# A nanobody against the helical face of a legume protein

The target was a Fabaceae protein with a bifunctional inhibitor/lipid transfer/seed storage helical domain: MKVSYATLSVVLTLVALAETELYVTAVTCNALQLSACASAITSSNPPSSVCCSKLKEQRPCLCQYLKDPNLKKLVNSPNARKVANACGSPFPTC

The starting binder was a 125-residue nanobody: EVQLVESGGGLVQPGGSLRLSCAASGVDSSTSVMGWFRQAPGKGREFVATHLLSGGSSRTNYADSVKGRFTISRDNAGNSVYLQMNSLRAEDTAVYYCLFFGYSLSNLGVLSIYWGQGTQVTVSS

The site centred on the target's helical stretch from A31 to T42, flanked by N30, N45, V50, K54 and a patch running from P69 to L74. The nanobody approached it with its CDR loops and several framework residues. Numbering is sequential along each chain rather than by an antibody convention.

All structures and outcomes here were computed, not measured, with binding changes reflecting how a structure prediction model rated each variant's interface. Each variant added mutations to the working design, the best found up to that point.

## The CDR loops around the target's L32

The first variant combined S54T in CDR2 with L99T in CDR3. The binder's S54 had hydrogen-bonded to the target's N30, and L99 had rested against the target's A38. The modelled interaction became much weaker, and no reliable binding position emerged. Threonine keeps serine's hydroxyl but is shorter and more polar than leucine, so the loss at position 99 was a plausible, unproven cause.

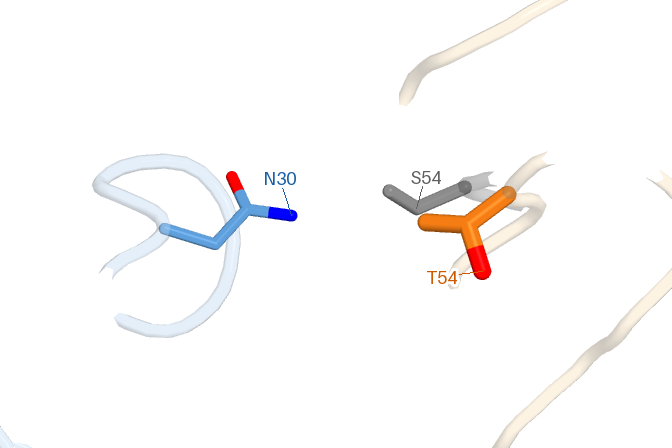
S54T beside target N30, overlaid on the earlier pose, with the old side chain gray, the new one orange and target residues blue. Only one of the repeated predictions is pictured each time, with dashes for its possible hydrogen bonds; the description keeps to bonds found in a majority of the models.

F101H changed a CDR3 phenylalanine that lay against the target's A31, L32, S35 and L74. Predicted binding fell sharply, leaving the complex uncertain. Histidine keeps a flat ring but adds polar nitrogens, which probably suited these largely nonpolar surroundings poorly.

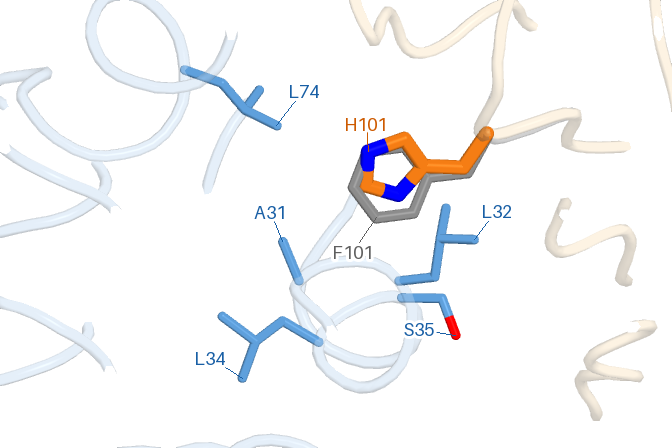
F101H overlaid on the earlier pose, among target A31, L32, L34, S35 and L74.

Further along CDR3, L111Y replaced a leucine in contact with the target's L32 and L71. The result was a far weaker modelled interaction with no dependable placement. A rigid, hydroxyl-tipped ring may have fitted badly between the target's leucines.

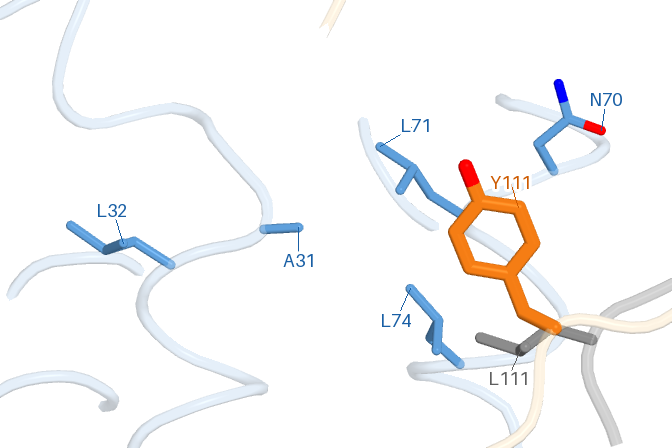
L111Y near target A31, L32, N70, L71 and L74.

F101L put an aliphatic side chain in place of the ring that met the target's A31, L32, S35 and L74. The computed interaction weakened greatly, and the model could not settle on a pose. Leucine is hydrophobic but smaller, so this design may have depended on the ring's broader coverage.

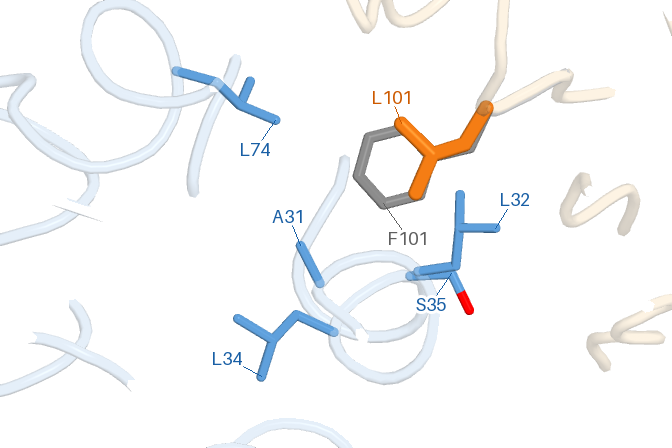
F101L overlaid on the earlier pose, with target A31, L32, L34, S35 and L74.

G109P and L111R came together in CDR3. The backbone of G109 had hydrogen-bonded to the target's N70, while L111 touched the target's L32 and L71. Modelled binding dropped steeply, and the arrangement became unclear. Either mutation could have been responsible, since proline restricts the backbone and arginine brings charge to a nonpolar contact.

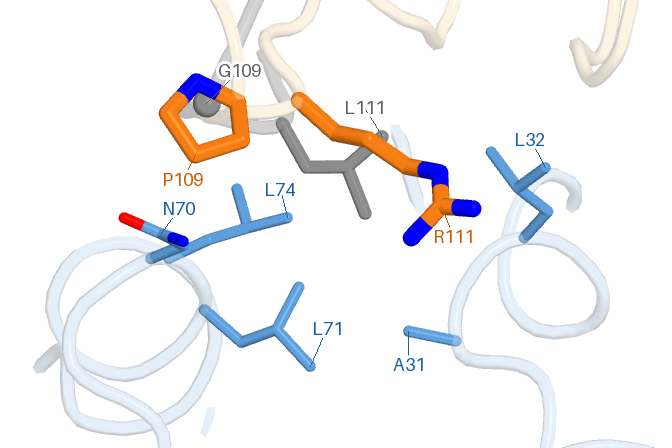
G109P and L111R overlaid on the earlier pose, near target L32, N70, L71 and L74.

In CDR2, L53Q was paired with S54T. The leucine had only grazed the target's L32, and the serine had bonded to the target's N30. This variant was predicted to bind much more weakly and gave no trustworthy complex. Those modest contacts did not readily explain so large a loss.

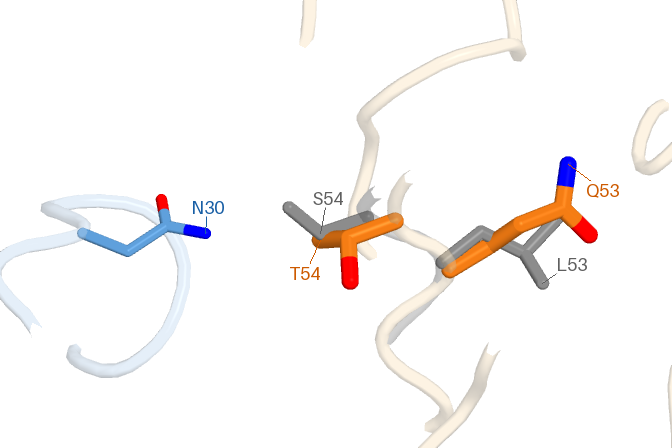
L53Q and S54T overlaid on the earlier pose, beside target N30.

V33W and F101W altered CDR1 and CDR3 together. Both original residues contacted the target's L32 and S35, and F101 also reached A31 and L74. The modelled interaction was far weaker, without a convincing pose. Two tryptophans directed at the same stretch of helix probably crowded it.

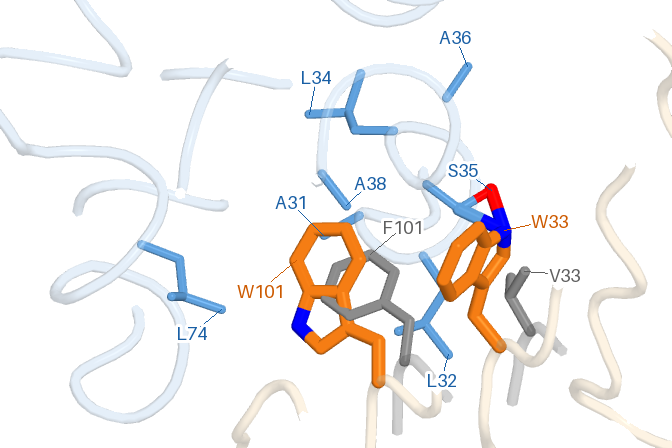
V33W and F101W near target L32, S35, A38 and L74.

G102R and G109K replaced CDR3 glycines, one brushing the target's L32 and the other bonding to N70 through its backbone. Again the predicted interaction weakened severely and the binder's position was unresolved. Lost loop flexibility could have been the cause, as could added positive charge near the target's lysines.

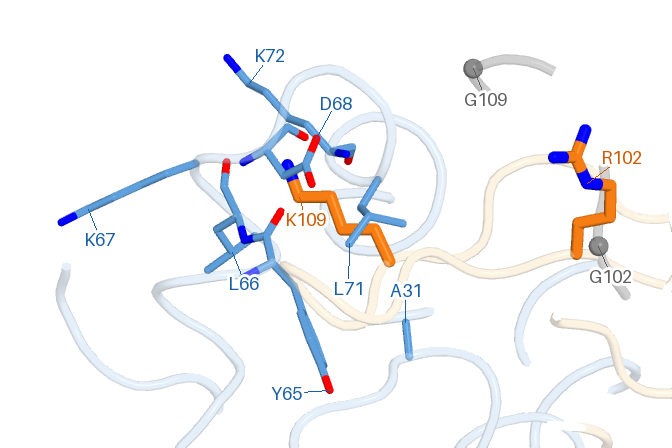
G102R and G109K overlaid on the earlier pose, near target A31, K67, D68, L71 and K72.

## The surface facing S35 and L71

V33A shortened the CDR1 valine that sat against the target's L32 and S35. The modelled interaction grew stronger, and this variant became the working design. Alanine itself made only light contact, but the binder's T50 now met S35. The binder's L111 moved from the target's L32 to L74 and gained a backbone-to-backbone hydrogen bond with N70. Removing bulk seems to have let neighbouring residues settle more favourably.

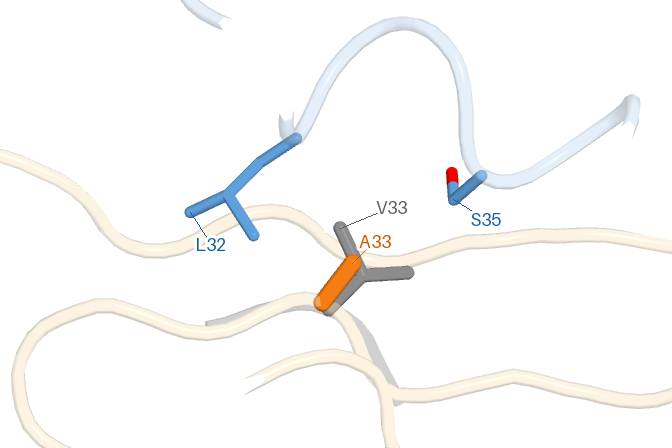
V33A facing target L32 and S35.

A33V restored that valine, alongside L52V in CDR2. The alanine had lightly touched the target's L32 and S35, and L52 lay against L32 and Q33. Predicted binding was much weaker, with no credible pose. This sequence differed from the starting one only by L52V, which suggested that leucine's extra reach helped hold the modelled complex together.

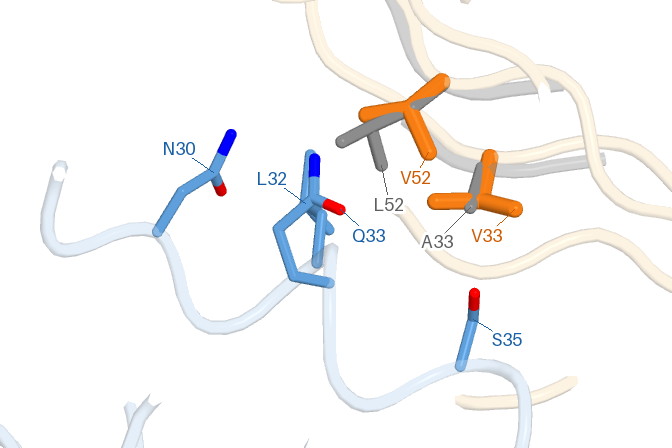
A33V and L52V with target N30, L32, Q33 and S35.

The next variant carried L99F and Y103F in CDR3. L99 had contacted the target's A38, whereas Y103 had no persistent partner. The modelled interaction weakened. F99 met the target's S35 instead of A38, and F103 stayed out of contact. The binder's T50 traded packing for a hydrogen bond to S35 and F101 reached the target's L34, but framework R45 lost its hold on the target's S39. The larger ring at position 99 may have shifted the helix, although that mutation was not tested alone.

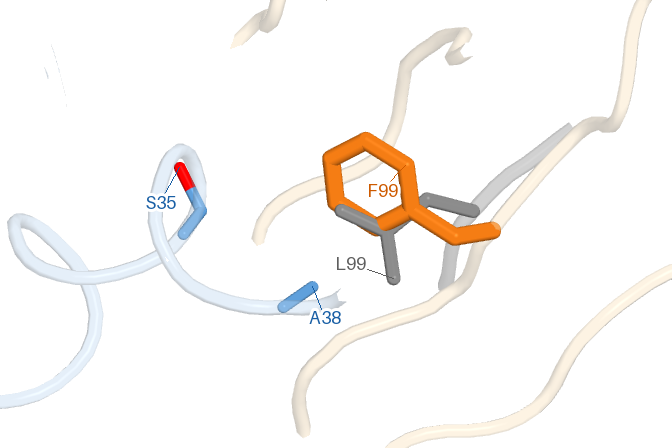
L99F beside target S35 and A38.

T50S accompanied L111F. The binder's T50 had leaned on the target's S35, while L111 touched L71 and L74 and bonded to the backbone of N70. A large fall in predicted binding followed. S50 scarcely reached S35, and F111 lay against L32, N70 and L71 without the backbone bond or the L74 contact. The binder also lost the bond from R59 to the target's Q33 and the contact from I113 to the target's I41. The ring may have displaced CDR3, with the smaller serine possibly adding to the loss.

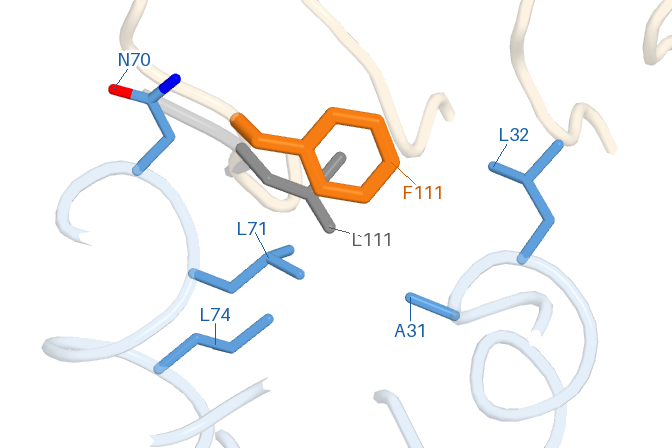
L111F among target A31, L32, N70, L71 and L74.

S32F in CDR1 came with L111W. The serine had just skimmed the target's L32, and the leucine held the target's N70, L71 and L74. The computed interaction was far weaker, and no clear pose remained. S32F may have contributed, but every aromatic tried at position 111 had now accompanied a large loss, suggesting a space shaped for leucine.

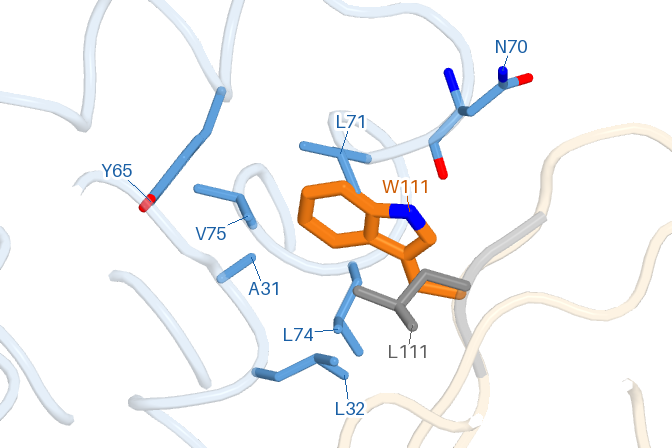
L111W overlaid on the earlier pose, near target L32, Y65, N70, L71 and L74.

## CDR3 along the central helix

F101L returned, this time with I113Y. The binder's F101 had covered the target's A31, L32, S35 and L74, and I113 had touched A38, I41, T42 and L74. The modelled interaction strengthened, and both mutations entered the working design.

Y113 kept the isoleucine's contacts and added a hydrogen bond to the backbone of the target's L34, while L101 retained L32 and S35. The binder's A33 closed onto L32, L99 reached S35, and framework N61 replaced R59 as the partner of the target's Q33. Tyrosine can cover nonpolar surface while bonding through its hydroxyl, and the smaller leucine may have made room for it. F101L alone had greatly weakened predicted binding in the starting design, so its effect apparently depended on I113Y, V33A or both.

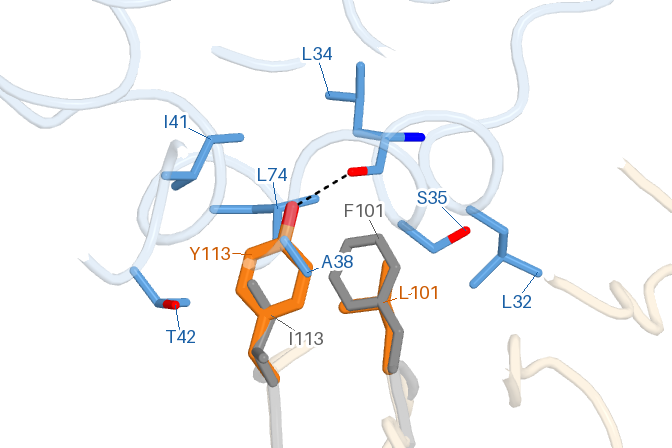
F101L and I113Y with target L32, L34, S35, A38, I41, T42 and L74.

## The rim near N30 and K73

S54T was then tried alone, at a serine that now only brushed the target's N30 and L32. The modelled interaction was essentially unchanged, so the serine stayed. T54 hydrogen-bonded to N30, but a bond at the rim competes with water and may add little. This tolerance cast suspicion on L99T and L53Q in the earlier pairs, though the background had since changed.

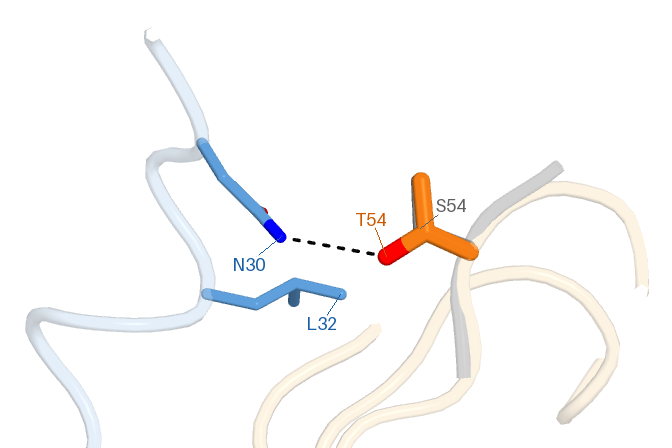
S54T beside target N30 and L32.

L52F and G109A altered a leucine lying against the target's L32 and Q33 and a glycine in faint contact with N70. Predicted binding weakened drastically, and the pose became unreliable. The ring may have been too bulky, or CDR3 may have needed a backbone shape that favours glycine. The pairing left both explanations open.

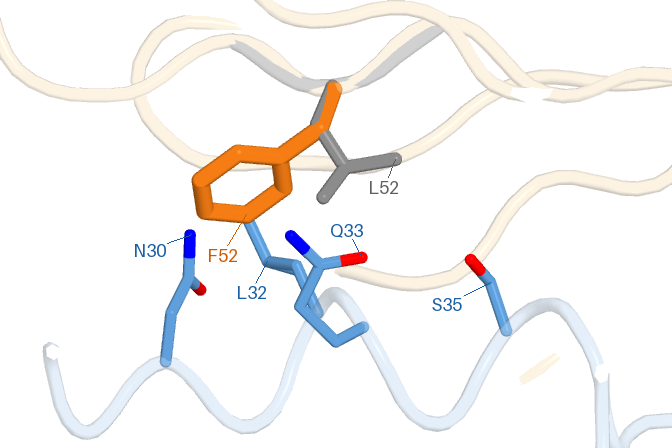
L52F overlaid on the earlier pose, near target N30, L32, Q33 and S35.

T31N in CDR1 was combined with V110T in CDR3. The binder's T31 had grazed the target's L32, and V110 had rested on the target's K73. A stronger modelled interaction made this the new working design. Both replacements kept the same contacts, which left the gain unexplained. Threonine's hydroxyl may suit an exposed position beside lysine, but neither mutation could be credited separately.

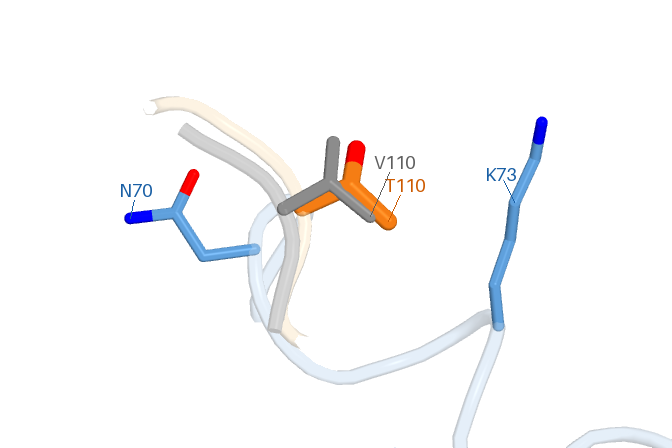
V110T near target N70 and K73.

S54T appeared again, with S58G in CDR2. S54 lightly touched the target's N30 and L32, while S58 had no lasting contact. Predicted binding stayed about level, and neither mutation was kept. T54 once more bonded to N30 and G58 remained clear of the target, consistent with both positions being peripheral.

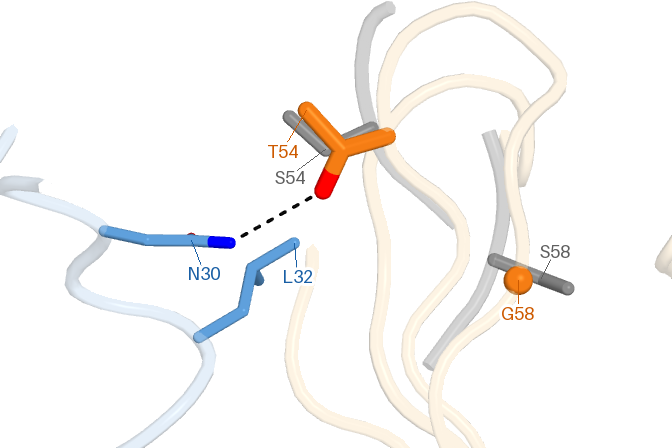
S54T and S58G, with target N30 and L32.

L53R placed a charge where the binder's leucine had made glancing contact with the target's L32. It made no appreciable difference to the modelled interaction, and the leucine was retained. Arginine touched L32 just as lightly and probably pointed mostly into solvent.

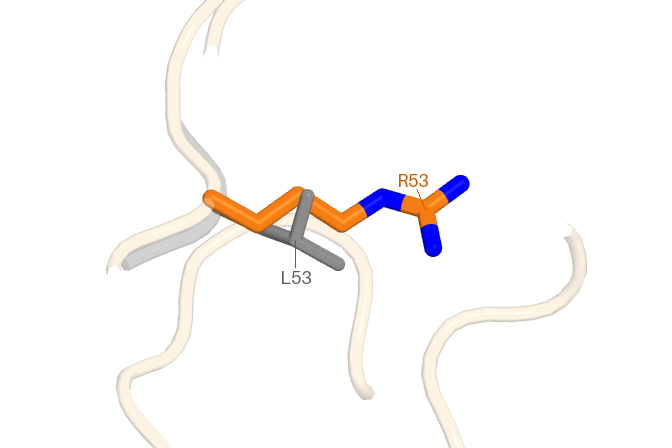
L53R, with no target residue close enough to be drawn.

## The interface as a whole

The best design carried T31N, V33A, F101L, V110T and I113Y. Its interface was confidently predicted, and its modelled interaction was far stronger than that of the starting nanobody.

Final sequence: EVQLVESGGGLVQPGGSLRLSCAASGVDSSNSAMGWFRQAPGKGREFVATHLLSGGSSRTNYADSVKGRFTISRDNAGNSVYLQMNSLRAEDTAVYYCLFLGYSLSNLGTLSYYWGQGTQVTVSS

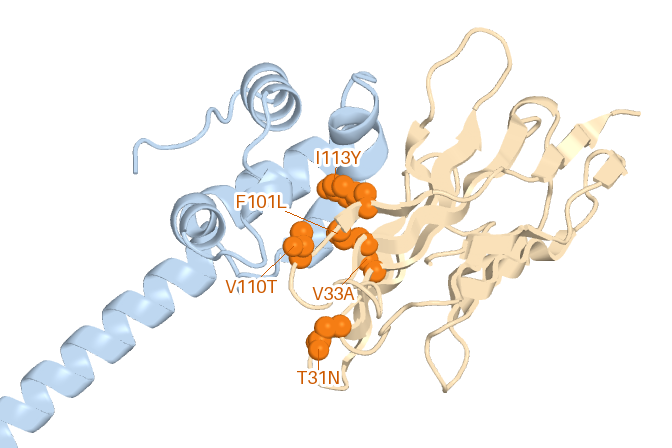
The final complex, with the target pale blue, the binder pale orange and side chains that differ from the start as orange spheres.

The predictions favoured closely fitted, mostly nonpolar side chains around the target's L32, S35 and A38. On the binder, that meant a small alanine at position 33 and leucines at 52 and 99. Leucine served at 101 in the company of A33 and Y113, whose ring covered the target's A38, I41, T42 and L74 and whose side chain bonded to the L34 backbone. Position 111 favoured leucine, fitted between the target's L32 and L71 with its backbone bonded to N70.

The unmutated framework carried the rest. The binder's F37, F47 and W115 covered the target's A36, A38, S39 and V50, while R45, N61 and W115 supplied hydrogen bonds. Rim positions 53, 54 and 58 tolerated some change in the later designs, without predicted benefit.

The predictions argued against aromatic or charged residues at 111, histidine at 101 and shortening L52. Variants with added bulk at 33, 52 or 99, or without G109, also had weaker modelled interactions, although each of those changes came with a second mutation.